# Redesigning a minibinder against a germin-like protein

The target is a germin-like protein from asterids.

Target sequence: MARFPALNGQSAVLNFPPGSVNPTHTHPKASKLLLLVGGSLQVGFIDTTNKLFNQTLQTGDMFVFPKGLVHFQYNCDPKDNALAMSAFGSANEGTESFPNSVFNTIIDDEMLAKSFKTDFLTIQKIKTGLSGKI

Starting binder sequence: SLFVKNMAEFILFLEEKLKKIVPNMSKEEKKEIYSNFFMVVALLLKNFATDKEIEEILEYLKSYDPVFAEVLKEALKQVN

Predicted structure:
Amino acid sequence: MARFPALNGQSAVLNFPPGSVNPTHTHPKASKLLLLVGGSLQVGFIDTTNKLFNQTLQTGDMFVFPKGLVHFQYNCDPKDNALAMSAFGSANEGTESFPNSVFNTIIDDEMLAKSFKTDFLTIQKIKTGLSGKI
Amino acid sequence: SLFVKNMAEFILFLEEKLKKIVPNMSKEEKKEIYSNFFMVVALLLKNFATDKEIEEILEYLKSYDPVFAEVLKEALKQVN
């Protein structure tokens, strides 16, 4: 009798150089488990009531990012890399980087400007910055 | 070897920590997280152990929990 579930998903090694961030993003179809194997890493997610859950992980710590919730990872250490290993519970997890999933879409700039309560030129500057030149 | 024993014991320790993370999750969420756990442990082994050491770690784990070792062996096939 199988005491453990059938395996179904993907895994990745994640390296975070000093000061690097994996910005706010979501995985609509799968939760993520992260194991920190080197350094320290600041992590968090925002639940459906807009409550922040954050934690600084040390080597050997694990953290679960719930399906569909906005989350982030950040290495605030000025000197040391953080090395993590992660896995998703589905091969179809999807990854939606919040800046790219909002600004690198077919949503027009006027709608974005209204939504962010700013002007068209500011939206254009954000999109230019996200194009990979920065 | 001492590395094999230490790695096997670290893996079992990680499962003990996982049990503290999951108690308020639904049955479906627990299944997903345990699948993620085995995939992460498999990735850990691929990055820190040789193929010979992985075999020895699986044998060590098998002596304590043969079902755990069997599922981990399956996860190791999928990480490639």
């Amino acid at each position: 009798m199988a005491r453990f579930p059938a395996l179904n998903g993907q895994s990745a090694v994640l390296n975070f150089p000093p000061g690097s961030v994996n910005p706010t993003h979501t995985h609509p179809k799968a939760s993520k488990l992260l194991l920190l194997v080197g350094g320290s890493l600041q992590v968090g997610f925002i639940d459906t009531t807009n409550k922040l859950f954050n934690q600084t992980l040390q080597t050997g710590d694990m953290f679960v990012f719930p399906k569909g919730l906005v989350h982030f990872q950040y290495n605030c250490d000025p000197k040391d890399n953080a090395l993590a290993m992660s896995a998703f519970g589905s091969a179809n997890e999807g990854t939606e980087s919040f800046p790219n999933s909002v600004f690198n879409t077919i949503i027009d700039d006027e709608m974005l400007a209204k939504s962010f309560k700013t002007d068209f030129l500011t939206i254009q500057k954000i999109k230019t910055g996200l194009s990979g030149k920065i | 070897s001492l590395f094999v024993k230490n790695m096997a014991e670290f893996i079992l320790f990680l499962e003990e920590k996982l049990k503290k993370i999951v108690p308020n999750m639904s049955k479906e969420e627990k299944k997903e997280i345990y699948s993620n756990f085995f995939m992460v442990v498999a990735l850990l082994l691929k990055n820190f152990a040789t193929d010979k050491e992985i075999e020895e770690i699986l044998e060590y784990l098998k002596s304590y929990d043969p079902v755990f070792a069997e599922v981990l062996k399956e996860a190791l096939k999928q990480v490639n």

All structures and outcomes here come from computer predictions of the interface, not from experiments.

## Leu14Thr/Phe37Ile

Q: With the starting binder as the baseline, what does Leu14Thr/Phe37Ile do?

A: This candidate is predicted to bind much more weakly, with no reliable placement on the target. Binder Leu14 normally rests against target Leu35 and Met62, and binder Phe37 against target Leu33 and Met62. Smaller, beta-branched side chains probably cover this hydrophobic patch poorly.

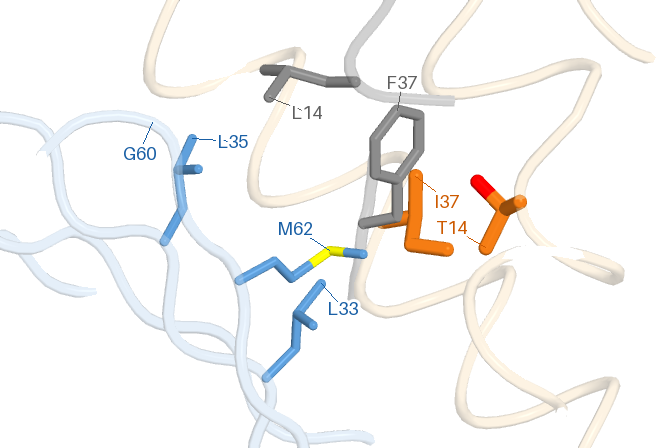
Leu14Thr/Phe37Ile near target Leu33, Leu35 and Met62, with old side chains gray, new ones orange and target residues blue. Only one of the repeated predictions is pictured each time, with dashes for its possible hydrogen bonds; only those that persist from model to model count as bonds in the text.

## Glu32Ile/Ile33Glu/Asn36Lys/Ala75Val

Q: How does Glu32Ile/Ile33Glu/Asn36Lys/Ala75Val fare?

A: It is expected to hurt badly, and its pose is uncertain. In the baseline, binder Glu32 and Asn36 hydrogen-bond to the target backbone, Ile33 meets target Val64, and Ala75 grazes target Leu7. Placing charges at positions 33 and 36, beside nonpolar target residues, may be costly.

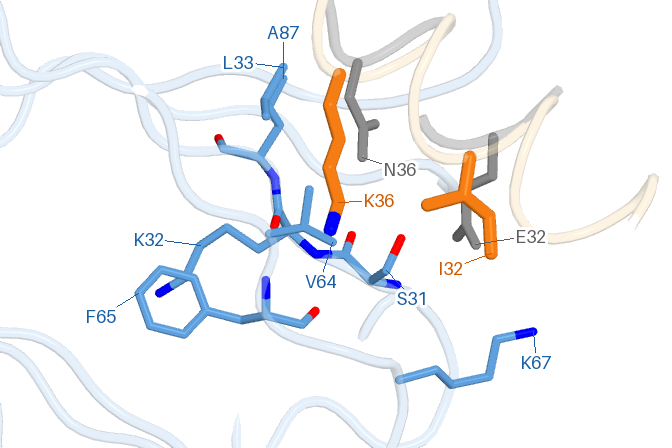
Glu32Ile and Asn36Lys near target Ser31, Leu33 and Ala87.

## Met39Gln/Val40Thr/Asp65Asn/Val79Ser

Q: What follows from Met39Gln/Val40Thr/Asp65Asn/Val79Ser?

A: Predicted binding is far weaker, with no dependable pose. Binder Val40 sits on target Leu35 and Met85 through Ala87, where threonine's hydroxyl may lack a partner. Asparagine also removes the charge pairing binder Asp65 with target Arg3. Binder Met39 and Val79 make only glancing contact to begin with.

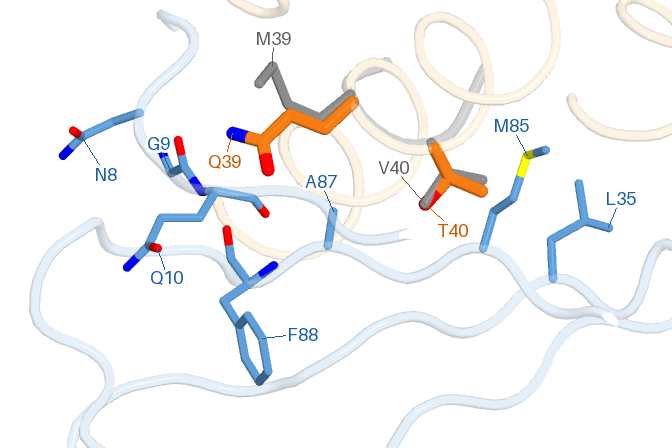
Met39Gln and Val40Thr near target Gly9, Leu35, Met85 and Ala87.

## Leu14Asp/Leu43Val

Q: What about Leu14Asp/Leu43Val?

A: The pair is expected to hurt greatly, leaving the binder's placement unresolved. Aspartate brings charge to the site facing target Leu35 and Met62. Binder Leu43 spans target Ser11 through Val13 and Met85, a reach that valine probably cannot match.

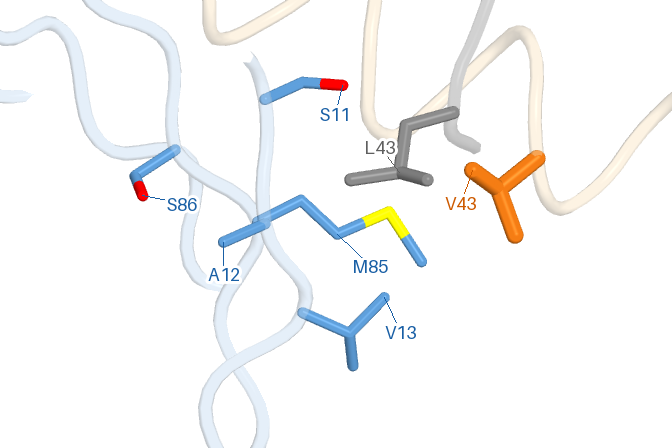
Leu43Val near target Ser11, Val13 and Met85.

## Glu15Ser/Ile33Glu/Leu44Met/Asp65Val

Q: Where does Glu15Ser/Ile33Glu/Leu44Met/Asp65Val lead?

A: The candidate is predicted to bind far more weakly and has no trustworthy pose. Glutamate again replaces the binder isoleucine facing target Val64, a plausible mismatch. Binder Leu44's contact with target Met85 and Asp65's salt bridge are also at stake, while Glu15 has no steady partner.

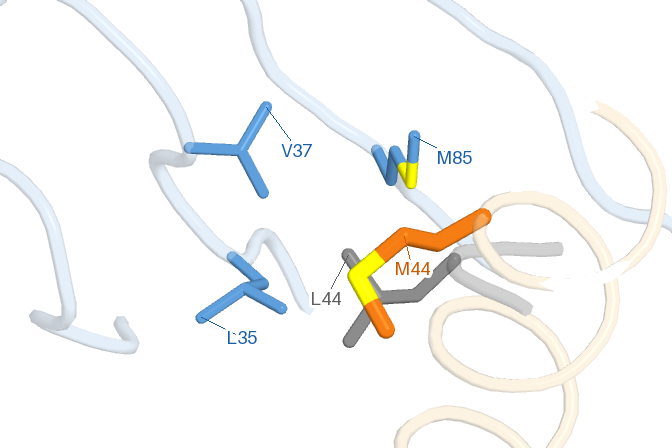
Leu44Met near target Leu35, Val37 and Met85.

## Phe37His/Gln78His

Q: What does Phe37His/Gln78His do?

A: Much weaker binding is predicted, without a settled pose. Histidine keeps a ring at binder position 37, but a smaller, more polar one, which may suit target Leu33 and Met62 poorly. The other replacement alters a binder contact with target Leu7, so the blame cannot be separated.

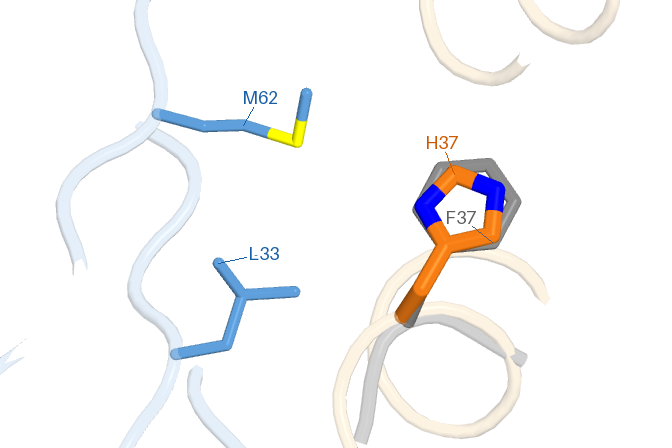
Phe37His near target Leu33 and Met62.

## Asn36Thr/Val67Phe

Q: How does Asn36Thr/Val67Phe compare?

A: It is expected to hurt substantially. Binder Thr36 still touches target Ala87 and Phe88, but loses asparagine's contact with target Leu33 and its hydrogen bonds to the backbone of target Ser31, Ala87 and Gly89. Binder Phe67 keeps target Phe4 and adds Arg3, while binder Val71 loses target Leu7. Which change matters is unclear.

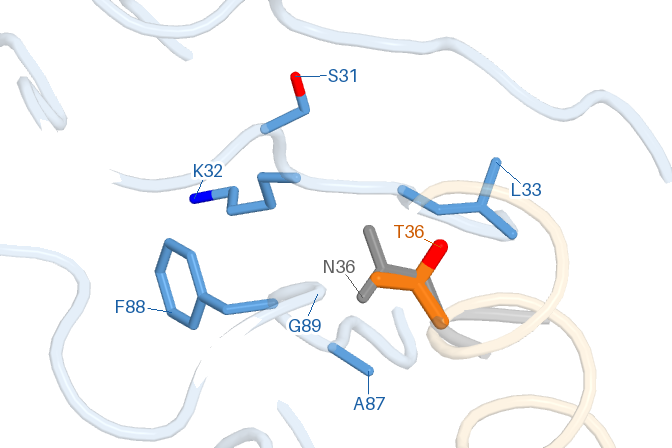
Asn36Thr near target Ser31, Ala87, Phe88 and Gly89.

## Glu15Leu/Ser35Val/Leu43Ala/Leu44Ile

Q: What comes of Glu15Leu/Ser35Val/Leu43Ala/Leu44Ile?

A: The binder is predicted to bind much more weakly, and cannot be placed reliably. Alanine at binder position 43 probably leaves a gap over target Val13 and Met85. Binder positions 35 and 44, facing target Leu7 and Met85 respectively, also become beta-branched, which helices generally tolerate less well.

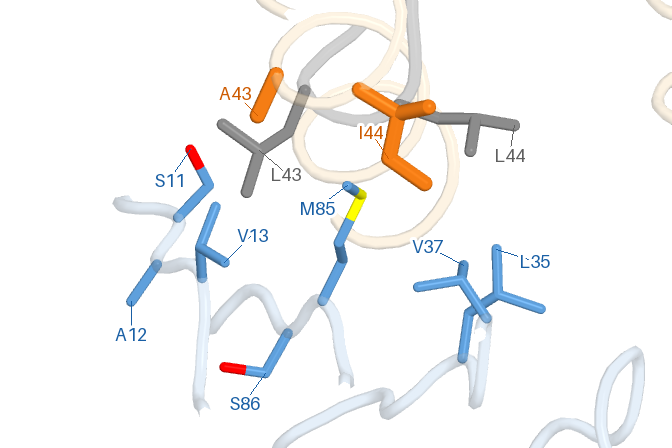
Leu43Ala and Leu44Ile near target Val13, Leu35 and Met85.

## Ile33Val/Ser35Gln/Leu44Phe/Val79Gln

Q: What is the effect of Ile33Val/Ser35Gln/Leu44Phe/Val79Gln?

A: Predicted binding weakens. Binder Val33 keeps target Val64, Gln35 gains hydrogen bonds to target Asn8 and the Gly89 backbone, Phe44 adds target Val37, and Gln79 bonds to target Ser11. However, binder Val67 loses target Phe4 and binder Val71 loses target Leu7. The new contacts may not repay that lost hydrophobic packing.

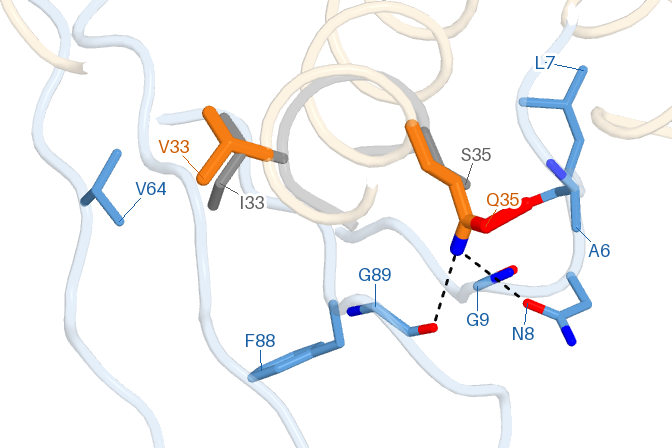
Ile33Val and Ser35Gln near target Asn8, Val64 and Gly89.

## Lys5Glu/Glu15Asp/Glu74Gln/Leu76Val

Q: And Lys5Glu/Glu15Asp/Glu74Gln/Leu76Val?

A: These replacements are expected to hurt severely, and no convincing pose emerges. Of the original binder residues, only Glu74 steadily touches the target, at Leu7. The contacts do not explain so large a drop, though aspartate and valine might destabilize the binder's helices.

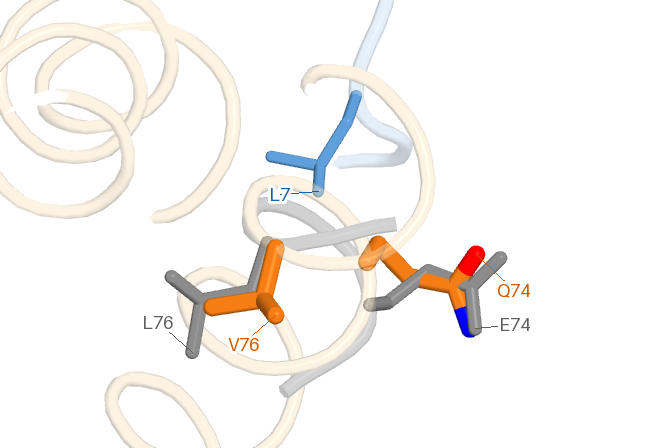
Glu74Gln and Leu76Val with target Leu7.

## Ser35Asp/Ala75Glu

Q: How does the binder respond to Ser35Asp/Ala75Glu?

A: It is predicted to bind far more weakly, with its position in doubt. Both original side chains are small and lie near target Leu7. Carboxylates beside that leucine could be hard to keep hydrated.

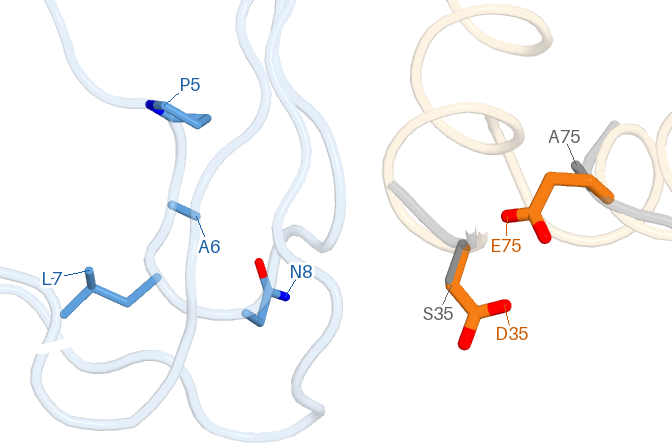
Ser35Asp/Ala75Glu near target Pro5, Leu7 and Asn8.

## Asp65Ser/Glu74Gln

Q: What happens with Asp65Ser/Glu74Gln?

A: The pair is expected to hurt. Binder Ser65 loses the salt bridge to target Arg3, and binder Gln74 no longer rests on target Leu7. The pose shifts, and binder Ile21 loses target Val64. These peripheral contacts may help hold the binder in register.

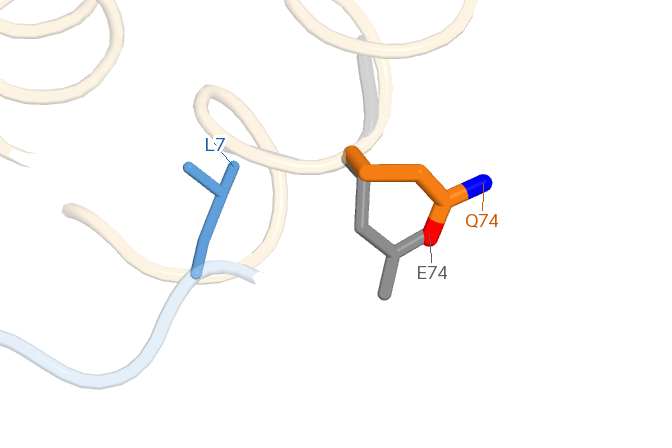
Glu74Gln with target Leu7.

## Phe48Tyr/Phe68Arg

Q: What does Phe48Tyr/Phe68Arg bring?

A: A steep fall in binding is predicted, with no credible pose. Binder Phe48 lies against target Met85, where an added hydroxyl may fit poorly. Binder Phe68 only brushes target Arg3, but arginine there could repel it or disturb the binder's fold.

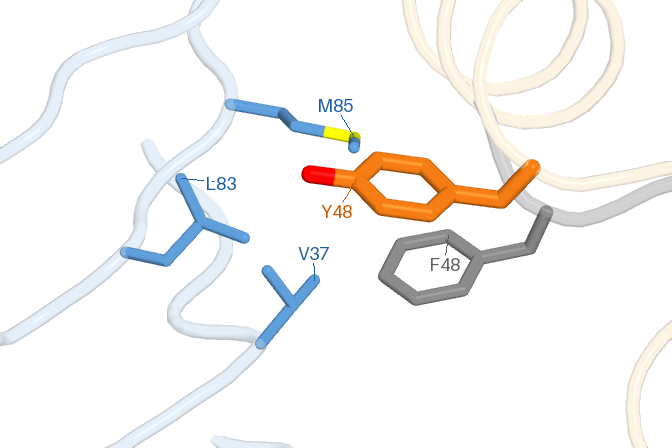
Phe48Tyr near target Val37, Leu83 and Met85.

## Lys17Leu/Glu32Thr/Ser35His/Phe48Leu

Q: How does Lys17Leu/Glu32Thr/Ser35His/Phe48Leu fare?

A: It is expected to hurt considerably, leaving no reliable pose. Leucine cannot reproduce binder Lys17's salt bridge to target Asp61 or its hydrogen bond to the Gly60 backbone. The other replacements alter contacts with target Ser31, Leu7 and Met85, so several causes are possible.

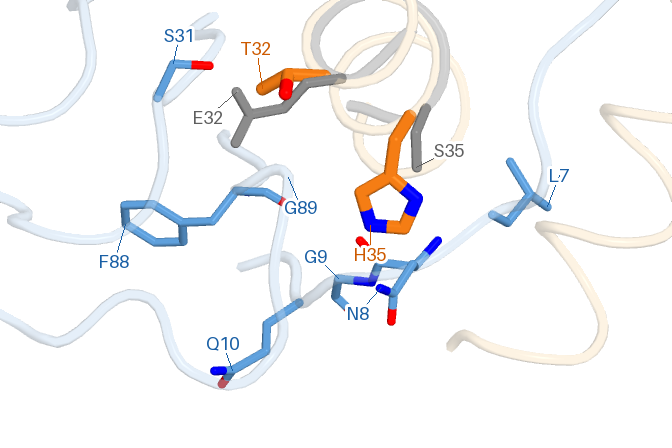
Glu32Thr and Ser35His near target Leu7, Ser31 and Gly89.

## Asn36Ala/Met39Leu

Q: What follows from Asn36Ala/Met39Leu?

A: This candidate is predicted to bind more tightly and becomes the baseline. Binder Ala36 keeps only target Ala87, while binder Leu39 settles onto target Gly9 and Ala87, which methionine merely skimmed. Binder Glu32 loses its bond to the target Ser31 backbone and now pairs with target Lys67.

Asn36's hydrogen bonds are therefore dispensable in this combination, so their loss alone may not explain the threonine candidate. Compact, helix-friendly alanine and a closer-fitting leucine plausibly suit this surface, though neither is tested alone.

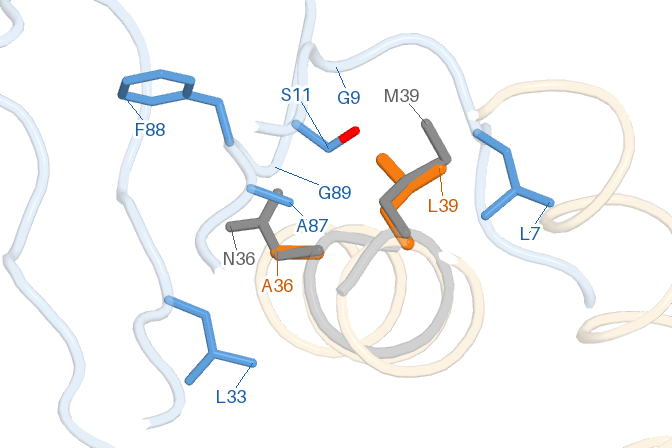
Asn36Ala/Met39Leu near target Gly9, Ala87 and Phe88.

## Lys17His/Glu32His/Leu39Ala/Ala75Leu

Q: On this baseline, what does Lys17His/Glu32His/Leu39Ala/Ala75Leu do?

A: Predicted binding is much weaker, and the pose is uncertain. Mostly neutral histidines probably cannot sustain the salt bridges to target Asp61 and Lys67. Binder position 39 also loses bulk over target Gly9 and Ala87, while leucine at 75 may crowd target Leu7.

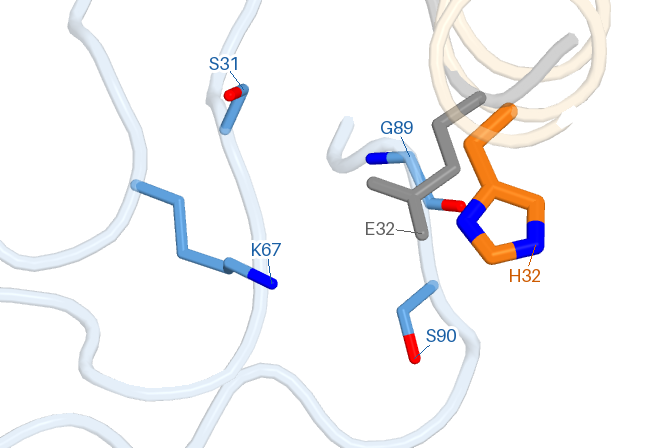
Glu32His near target Ser31, Lys67 and Gly89.

## Leu18Val/Lys27Glu/Lys31Glu/Val71Ile

Q: Where does Leu18Val/Lys27Glu/Lys31Glu/Val71Ile lead?

A: It is expected to help, and all four replacements join the baseline. Binder Ile71 keeps target Phe4 and Pro5 and adds Leu7. Binder Val18 meets target Met62, whereas leucine met target Leu33. The new glutamates, like the lysines before them, make little or no contact.

Elsewhere, binder Ala75 gains target Leu7, and Ser35 moves its hydrogen bond from the target Ala6 backbone to that of Leu7. Binder Lys17 gains target Met62 as Ile21 loses it, and binder Met25 loses target Val64. A closer fit around target Leu7 may explain the gain, but no replacement is isolated.

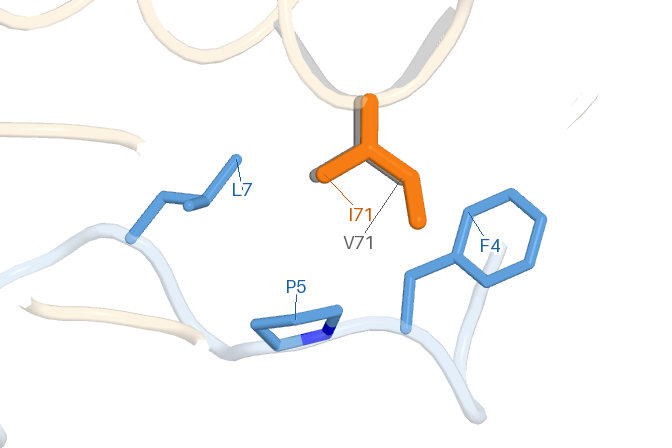
Val71Ile near target Phe4, Pro5 and Leu7.

## Lys17His/Phe37Tyr/Leu39Tyr/Ile71Met

Q: What is the effect of Lys17His/Phe37Tyr/Leu39Tyr/Ile71Met?

A: The candidate is predicted to bind far more weakly, without a dependable pose. Histidine again threatens the salt bridge to target Asp61. Binder Tyr37 brings a hydroxyl toward target Leu33, Tyr39 may be too bulky for target Leu7, Gly9 and Ala87, and flexible Met71 may fit the target's N-terminal loop less snugly.

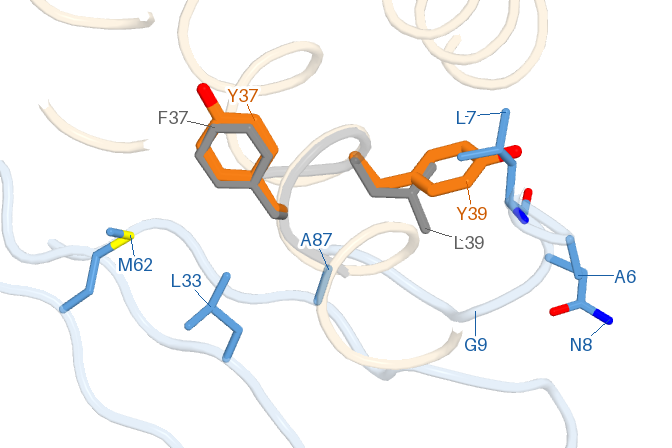
Phe37Tyr and Leu39Tyr near target Leu7, Gly9, Leu33 and Ala87.

## The resulting design

The best design carries Leu18Val/Lys27Glu/Lys31Glu/Asn36Ala/Met39Leu/Val71Ile. It has a confidently modelled interface and is predicted to bind much more tightly than the starting binder.

Final sequence: SLFVKNMAEFILFLEEKVKKIVPNMSEEEKEEIYSAFFLVVALLLKNFATDKEIEEILEYLKSYDPVFAEILKEALKQVN

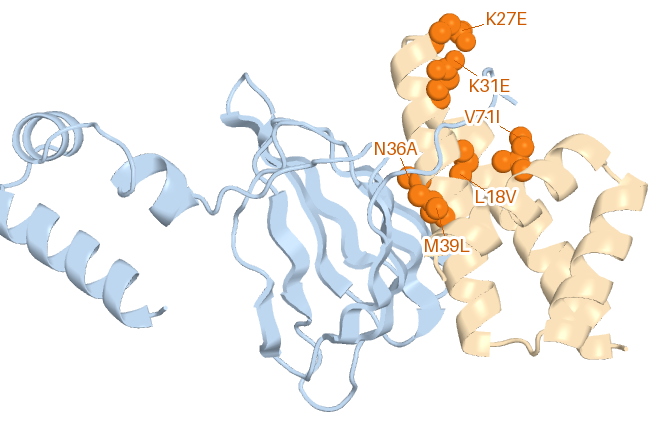
The final complex, with the target pale blue, the binder pale orange and the replaced side chains as orange spheres.

## What this target wants

Because replacements always come in groups, preferences at single positions remain inferences. The predictions favor hydrophobic coverage of the target's strands: binder Leu14, Val18 and Phe37 over target Leu33, Leu35 and Met62; binder Ile21 and Ile33 on target Val64; and binder Val40, Leu43 and Phe48 around target Met85. Near target Ala87, they favor small Ala36 paired with medium-sized Leu39.

The target's Phe4 to Leu7 loop appears to suit binder Ile71, flanked by small Ser35 and Ala75, with Glu74 also touching it. The favored charges are binder Lys17 opposite target Asp61 and binder Glu32 opposite target Lys67.

The predictions argue against putting polar or charged groups on the hydrophobic patches, shortening binder Leu43, removing those salt bridges, or adding hydrogen bonds at the expense of packing on the target's N-terminal loop.